The binder covered a mostly helical surface of a bacterial DUF86 domain-containing protein, where nonpolar side chains lay among charged and polar ones, together with a short stretch of adjoining loop. All structures and binding outcomes described here were computed rather than measured.

Target sequence: MQPEERDPAYLWDMLIVARSVVEFTHDITRDAFLSDNRDAEIIRLAVERKLEILGEAARRVSPHFRETHPEIPRAQIIGLRNLISHEYDRVDHERIYAIAREEAPQLIALLEPLIPPLPPTEDD

Starting binder, a nanobody (VHH) of 116 residues: EVQLVESGGGLVQPGRSLTLSCAASGFTVRTANMGWYRQAPGKQRELVAAINVISTNYADSVKGRFTISRDNAKNSIYLQMNSLRPEDTALYYCAARQLFGTDDYWGQGTQVTVSS

Structure prediction before any mutation:
Amino acid sequence: MQPEERDPAYLWDMLIVARSVVEFTHDITRDAFLSDNRDAEIIRLAVERKLEILGEAARRVSPHFRETHPEIPRAQIIGLRNLISHEYDRVDHERIYAIAREEAPQLIALLEPLIPPLPPTEDD
Amino acid sequence: EVQLVESGGGLVQPGRSLTLSCAASGFTVRTANMGWYRQAPGKQRELVAAINVISTNYADSVKGRFTISRDNAKNSIYLQMNSLRPEDTALYYCAARQLFGTDDYWGQGTQVTVSS
């Protein structure tokens, strides 16, 4: 199997995770997300974990995909994952909220046309 | 390296039009959050127009007169400014943040002066 033949699975993983980030933050305001309380902390940690998973899937797409789809912000997604994983105490939660509410929907719009429909279950 | 270079400013009479250009390098404009800001003397910098993957947005003071657009082939954004007024006089800046990026980038600005 050529490396780029696995790209649809990684793109699907990215799409599902981006949708989760939007869902997790759909009903929370910016001020509530930034609040110093347990419920806000749980949501922030969940979003951050999803962004780490997004970065792992983005890292795994093939060089062919990278060359043919520069519109996908692969390097920035990986860079964000690295920041969350290695500089935890410097994570800007206001920026995380903006990513979740404003930029994840944009990524979803970029990914959806790239993901083919599921093939028929029968061997084709 | 990311760079934003504005052009197209100048002195124009009220009621005339100008087109500002912002050429980007180091990232693709197709998937960036980009905008035009302006700062008049003695005032705070304000958003004029913004464009991203799914939408555009305008300050109320320019709606119907200004149009932001994108040309992916030239890796540039534009601000078409029609029906210019003296109060549009300002230094106009192009700004960008790559989608999922952490840094804001700014151009040096281009002066627009609307005067008789």
């Amino acid at each position: 199997m050529q490396p780029e033949e696995r790209d649809p699975a990684y793109l699907w993983d990215m799409l599902i995770v981006a949708r989760s980030v939007v869902e997790f933050t759909h009903d929370i305001t910016r001020d509530a997300f930034l609040s110093d309380n347990r419920d806000a902390e749980i949501i922030r940690l969940a979003v951050e974990r999803k962004l780490e998973i997004l970065g792992e899937a983005a890292r795994r797409v093939s060089p062919h995909f990278r060359e043919t789809h520069p519109e996908i912000p692969r390097a920035q997604i990986i860079g964000l994952r690295n920041l969350i994983s290695h500089e935890y105490d410097r994570v800007d939660h206001e920026r995380i909220y903006a990513i979740a509410r404003e930029e994840a929907p944009q990524l979803i719009a970029l990914l959806e046309p790239l993901i083919p429909p599921l093939p028929p279950t029968e061997d084709d | 390296e990311v760079q934003l270079v504005e052009s197209g400013g100048g002195l124009v009479q009220p009621g005339r039009s100008l087109t500002l250009s912002c050429a980007a390098s180091g990232f693709t404009v197709r998937t960036a959050n980009m905008g035009w800001y302006r700062q008049a003397p003695g005032k705070q910098r304000e958003l004029v127009a913004a464009i991203n993957v799914i939408s555009t947005n305008y300050a109320d003071s320019v709606k119907g007169r200004f149009t932001i657009s994108r040309d992916n082939a030239k890796n540039s954004i534009y601000l078409q400014m029609n029906s210019l007024r003296p109060e549009d006089t300002a230094l106009y800046y192009c700004a960008a943040r790559q989608l999922f990026g952490t840094d804001d980038y700014w151009g040096q600005g281009t002066q627009v002066t609307v005067s008789s």

Residues are numbered sequentially along each chain, without an antibody numbering scheme. In the starting model, all three of the nanobody's binding loops (CDRs) reached the target. CDR1 met the target's loop at E71 and a helix at E103, Q106 and L110, while CDR2 gathered around target Q106. CDR3 lay across target P73 and the helical surface that included Q76, I77, R95, I99 and E103.

## Mutant 1: L99D

For the L99D mutant, binding was expected to be far weaker than for the starting design. Binder L99, in CDR3, had rested against target P73, E103 and Q106. With aspartate there, the binder could not be placed reliably, leaving no new contacts to interpret. The change probably cost nonpolar contact with the proline ring while bringing a negative charge close to E103.

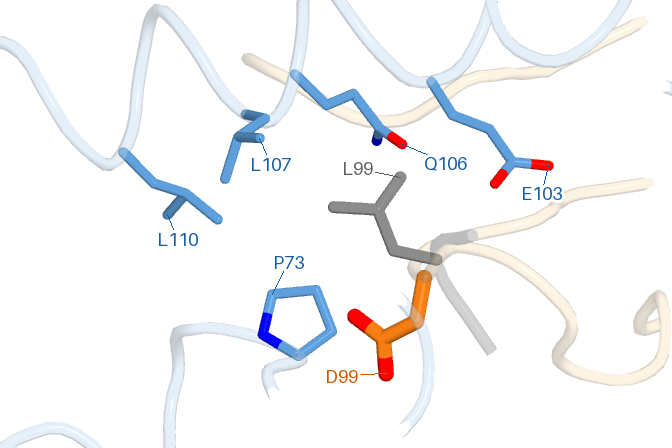
Binder change L99D, with the old side chain in gray, the new one in orange, and target P73, E103, Q106, L107 and L110 in blue. Dashes in these pictures mark polar contacts in a single prediction; only those that persist from model to model count as bonds in the text.

## Mutant 2: R97Y

With R97Y in place, predicted binding was much weaker than for the starting design. Binder R97, in CDR3, had lain against target R95 even though both were positively charged. Tyrosine removed that pairing of like charges, kept the contact and added a hydrogen bond to R95, which looked attractive locally. Elsewhere, however, binder N33 lost its hydrogen bond to target E103, so a wider disturbance may have outweighed the local gain.

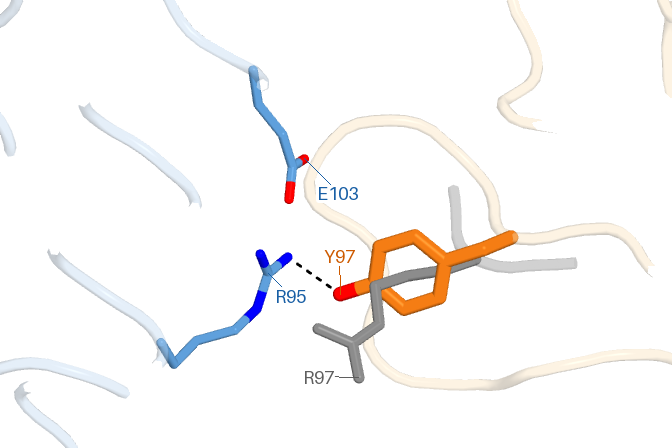
Binder change R97Y, shown with target R95 and E103.

## Mutant 3: T28V and L99F

Together, T28V and L99F were predicted to be very harmful to binding, and the starting design was retained. In CDR1, binder T28 had made no consistent contact, and valine only grazed target P70. Phenylalanine at binder position 99 kept leucine's contacts with target P73, E103 and Q106 and extended to L107 and L110. These added contacts did not explain the loss. The ring may have fitted awkwardly, but its effect could not be separated from the valine's.

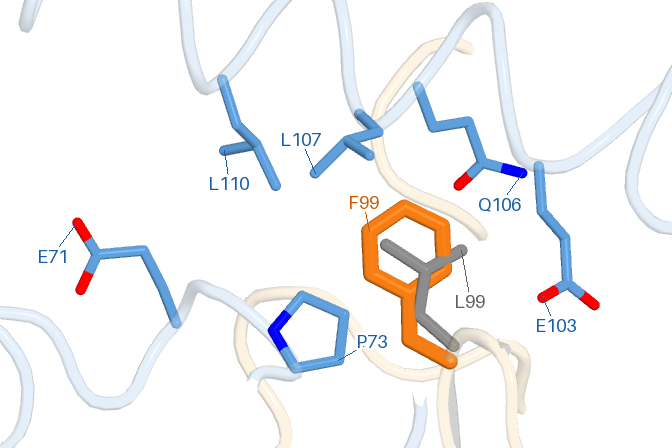
Binder change L99F among target E71, P73, E103, Q106, L107 and L110.

## Mutant 4: R30H

R30H sent predicted affinity sharply down from that of the starting design. Binder R30, in CDR1, had leaned on target E71, and the histidine mutant gave no dependable model of the complex. Histidine is shorter and less flexible than arginine, so it may have been unable to lie along the glutamate in the same way.

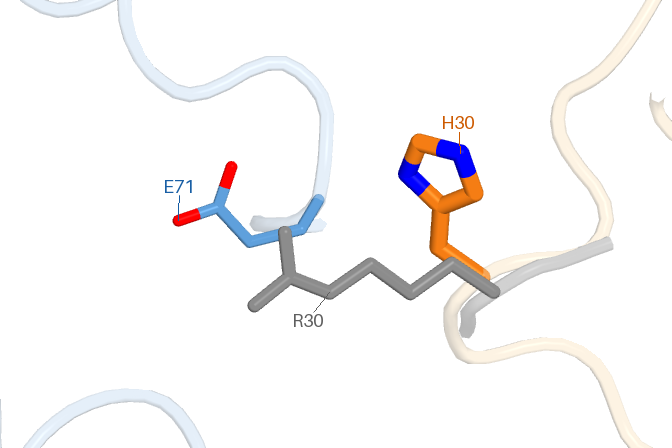
Binder change R30H beside target E71, overlaid on the earlier design's pose.

## Mutant 5: R30F and G101S

The pair R30F and G101S was modelled as binding far more loosely than the starting design. Before the changes, binder R30 had contacted target E71, and the backbone of G101 in CDR3 had hydrogen-bonded to target R95. Afterwards, the binder's position was uncertain. A ring at position 30 may again have been unsuitable, or serine may have restricted a backbone shape that glycine allowed. Neither change was tested alone.

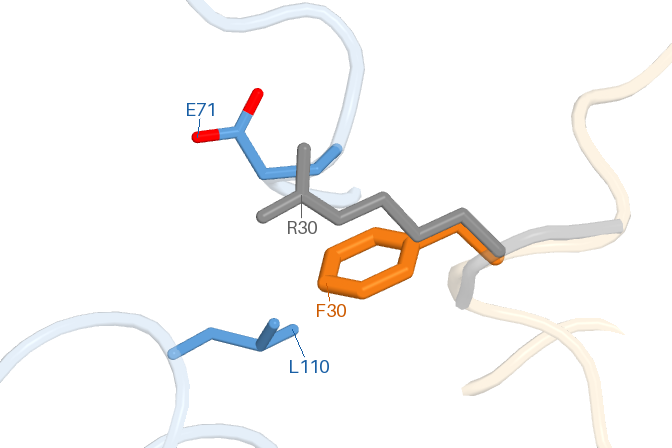
Binder change R30F with target E71 and L110, overlaid on the earlier design's pose.

## Mutant 6: F100L

The computed effect of F100L, judged against the starting design, was a reduction in binding. Binder F100, in CDR3, had nestled among target P73, Q76, I77, L80, I99, E103 and L107. Leucine kept the backbone hydrogen bond to E103 but packed against only I99 and E103, and binder N33 lost its own bond to E103. The smaller side chain apparently left much of this largely nonpolar pocket unfilled.

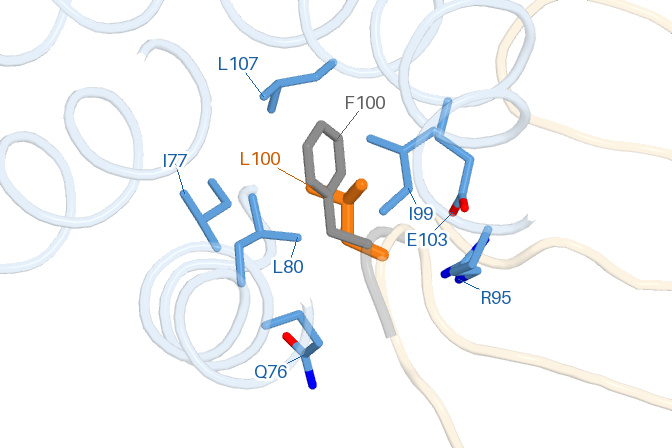
Binder change F100L among target Q76, I77, L80, R95, I99, E103 and L107.

## Mutant 7: F100Y

For the F100Y mutant, expected binding fell far below that of the starting design. Tyrosine added only a hydroxyl group to the ring that had sat among target I77, L80, I99 and L107, yet no trustworthy bound arrangement emerged. A buried hydroxyl needs both room and a hydrogen-bond partner, and this pocket may have offered neither. Taken with F100L, the result suggested a site sensitive to size and polarity alike.

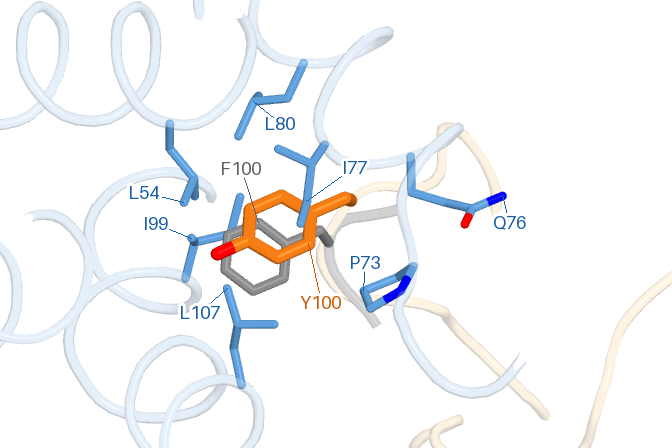
Binder change F100Y with target L54, P73, Q76, I77, L80, I99 and L107, overlaid on the earlier design's pose.

## Mutant 8: N52D

With N52D in place, modelled binding was far weaker than for the starting design. Binder N52, in CDR2, had sat against target Q106, while the mutant's contacts could not be established. Aspartate is almost the same shape as asparagine, so the likelier causes were its negative charge, near a helix that already carried glutamates, or the loss of the amide's ability to donate hydrogen bonds.

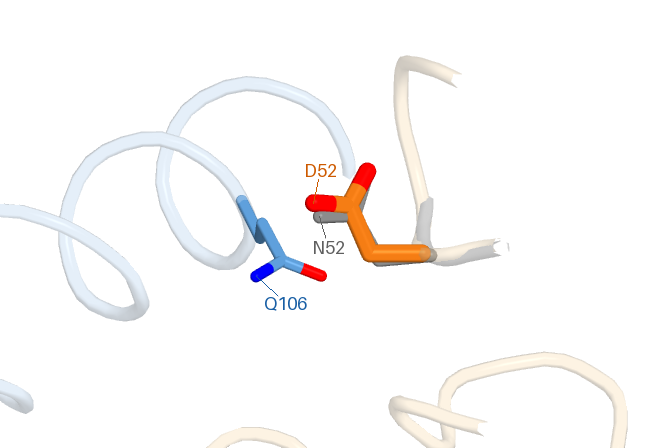
Binder change N52D beside target Q106, overlaid on the earlier design's pose.

## Mutant 9: T102Q

T102Q was predicted to benefit binding, and this mutant replaced the starting design as the best design so far. Binder T102, in CDR3, had only brushed target L83. The longer glutamine made light contact with target L80, L83, R95 and I99. None of these contacts was substantial, but a neutral side chain with more reach plausibly covered this mixed nonpolar and charged patch better.

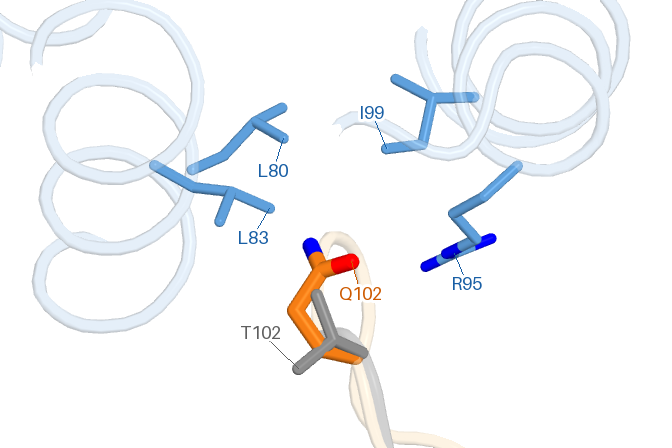
Binder change T102Q, shown with target L80, L83, R95 and I99.

## Mutant 10: R97K

R97K left predicted affinity level with the best design so far and was not carried forward. Like arginine, the binder's lysine lay against target R95 and held a positive charge near it. The two long, basic side chains appeared interchangeable here, so arginine's particular head group was probably not essential.

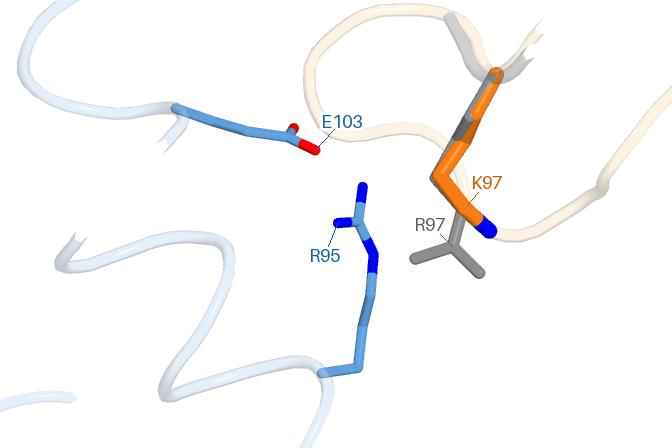
Binder change R97K, shown with target R95 and E103.

## Mutant 11: R97E

R97E was computed to bind much more loosely than the best design so far. Reversing the binder's charge might have turned its contact with target R95 into a salt bridge, but the complex could no longer be modelled with confidence. The acidic target residues E102 and E103 were also in the vicinity. A positive charge may have suited that wider neighborhood, which would fit lysine being tolerated while tyrosine and glutamate were not.

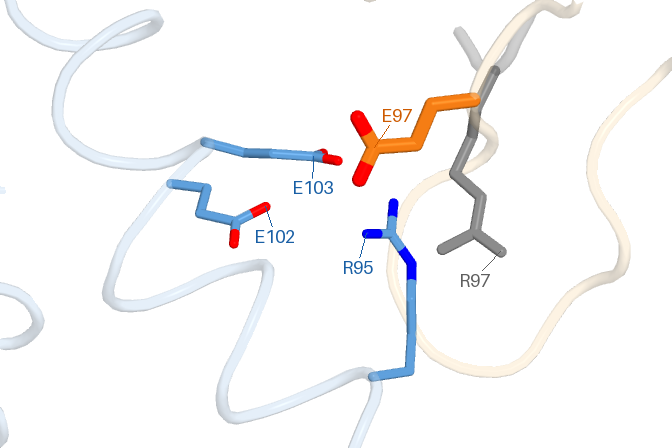
Binder change R97E with target R95, E102 and E103, overlaid on the earlier design's pose.

## Mutant 12: R30Q and Q98I

The joint effect of R30Q and Q98I was a predicted improvement on the best design so far, and both were carried forward alongside T102Q. Binder Q30 lay against target E71 as arginine had, and I98 in CDR3 took over glutamine's contact with target Q76. Binder T31 lost its packing against target L110.

These contacts did not account for the gain, and neither change could be credited alone. Isoleucine may have offered a firmer nonpolar surface, while glutamine suggested that a flexible side chain could serve at position 30 without a positive charge.

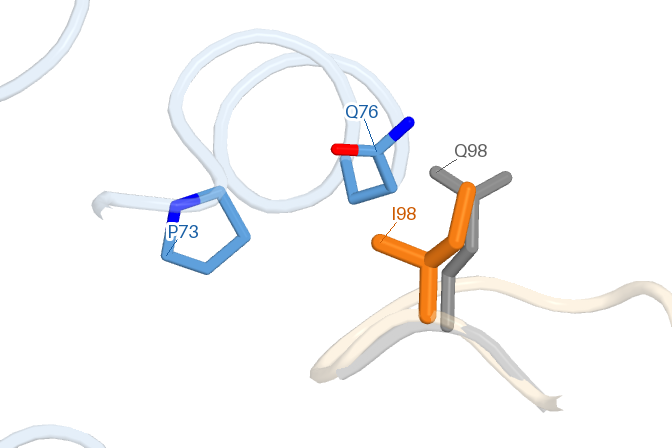
Binder change Q98I, shown with target P73 and Q76.

## Mutant 13: N57S and Q102E

For the mutant carrying N57S and Q102E, binding was expected to be weaker than for the best design so far, and neither change was kept. Binder position 57, in CDR2, had no lasting target contact before or after. Glutamate at binder position 102 exchanged glutamine's light contacts for packing and a salt bridge with target R95. Meanwhile, binder R97 stopped packing against R95, and binder F100 gained target L80 but lost L54 and A104. The salt bridge may have come at its neighbors' expense, although an indirect effect of N57S remained possible.

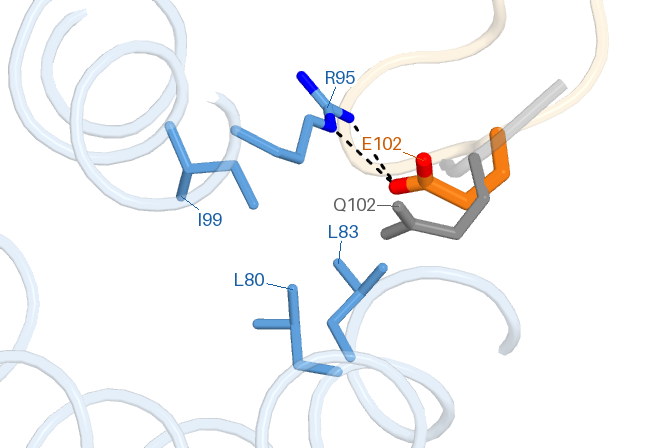
Binder change Q102E, shown with target L80, L83, R95 and I99.

## Mutant 14: T31G

With T31G in place, predicted binding was stronger than for the best design so far, and the change was kept. Binder T31, in CDR1, had packed against target E71 and hydrogen-bonded to its backbone. Glycine merely skimmed E71 and L110, but binder T28 gained a hydrogen bond to the backbone of target P70. Removing the side chain probably let CDR1 settle differently against the target's loop.

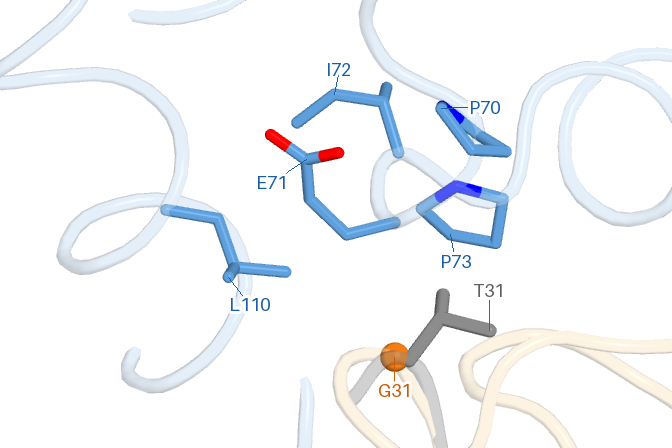
Binder change T31G, shown with target P70, E71, I72, P73 and L110.

## Mutant 15: L99Y

L99Y was predicted to harm binding relative to the best design so far, so leucine stayed. Tyrosine preserved the contacts with target P73, E103 and Q106 and added L110. Binder I54 gained contact with target P105 and a backbone hydrogen bond to Q106, and binder F100 reached target L51. However, Q106 lost its hydrogen bond with binder N33 and its packing with binder V53. The bulkier ring may have unsettled the arrangement around Q106, consistent with the poor showing of the mutant containing L99F.

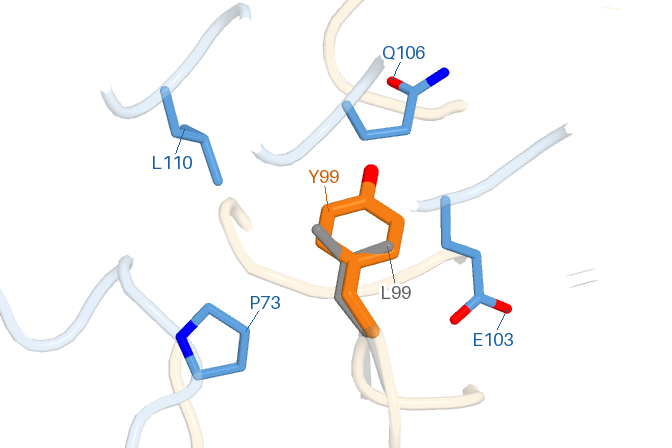
Binder change L99Y among target P73, E103, Q106 and L110.

## Mutant 16: N33Q

N33Q held computed affinity at about the level of the best design so far and was not adopted. Binder N33, in CDR1, had hydrogen-bonded to target E103 and Q106. Glutamine kept both bonds and also packed against both residues. The shared amide group seemed to be what mattered, since the extra contact brought no evident advantage.

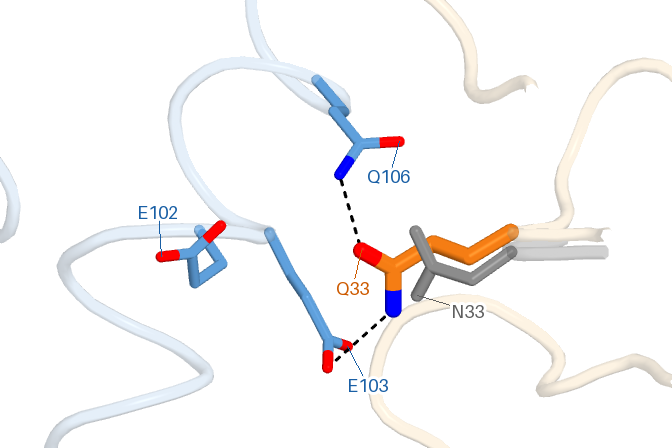
Binder change N33Q, shown with target E102, E103 and Q106.

## Mutant 17: T28N

T28N was about the same in predicted binding as the best design so far, and threonine stayed. Binder T28 had rested on target P70 and hydrogen-bonded to its backbone. Asparagine gave up that bond but contacted both P70 and E71, so the loss and gain may have roughly cancelled.

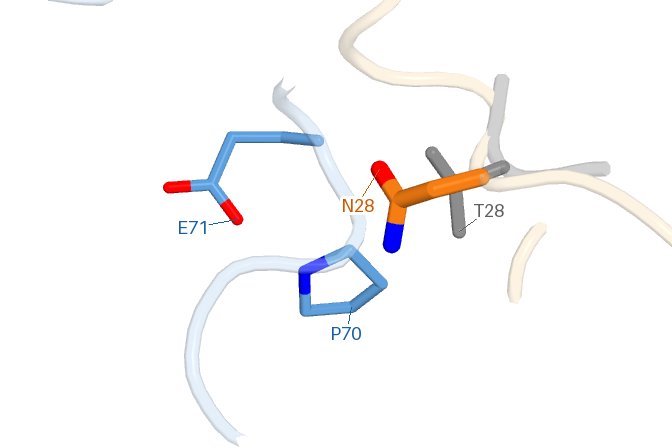
Binder change T28N beside target P70 and E71.

## The final design and the target's preferences

The best design overall was mutant 14, which carried R30Q, T31G, Q98I and T102Q. It was predicted to bind far better than the starting design, and its interface was modelled with confidence.

Final sequence: EVQLVESGGGLVQPGRSLTLSCAASGFTVQGANMGWYRQAPGKQRELVAAINVISTNYADSVKGRFTISRDNAKNSIYLQMNSLRPEDTALYYCAARILFGQDDYWGQGTQVTVSS

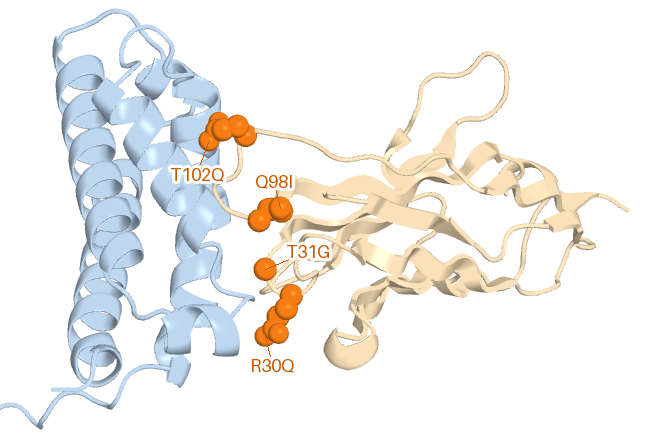
The whole final complex, with the target in pale blue, the binder in pale orange and the side chains that differ from the start as orange spheres.

The predictions favored an interface centered on CDR3. Binder F100 ended up among target L54, Q76, I77, I99, E103, A104 and L107, where neither leucine nor tyrosine substituted well. Beside it, position 99 favored a medium-sized nonpolar side chain over acidic or aromatic ones. Position 97 favored a long, positive side chain despite nearby target R95, and position 102 did best with neutral glutamine. Binder G101 supplied a backbone hydrogen bond to R95, and I98 lay against target Q76, though its benefit was seen only together with Q30.

Around this center, the predictions favored neutral amides at binder positions 33 and 52, with V53 and I54 also lying against target Q106. Facing the target's loop, they favored a flexible polar side chain at binder position 30, glycine at 31 and a small polar residue at 28. They argued against acidic residues at binder positions 52, 97 and 99, against rings at 30, 97 and 99, and against gaining a local contact at the cost of the surrounding ones.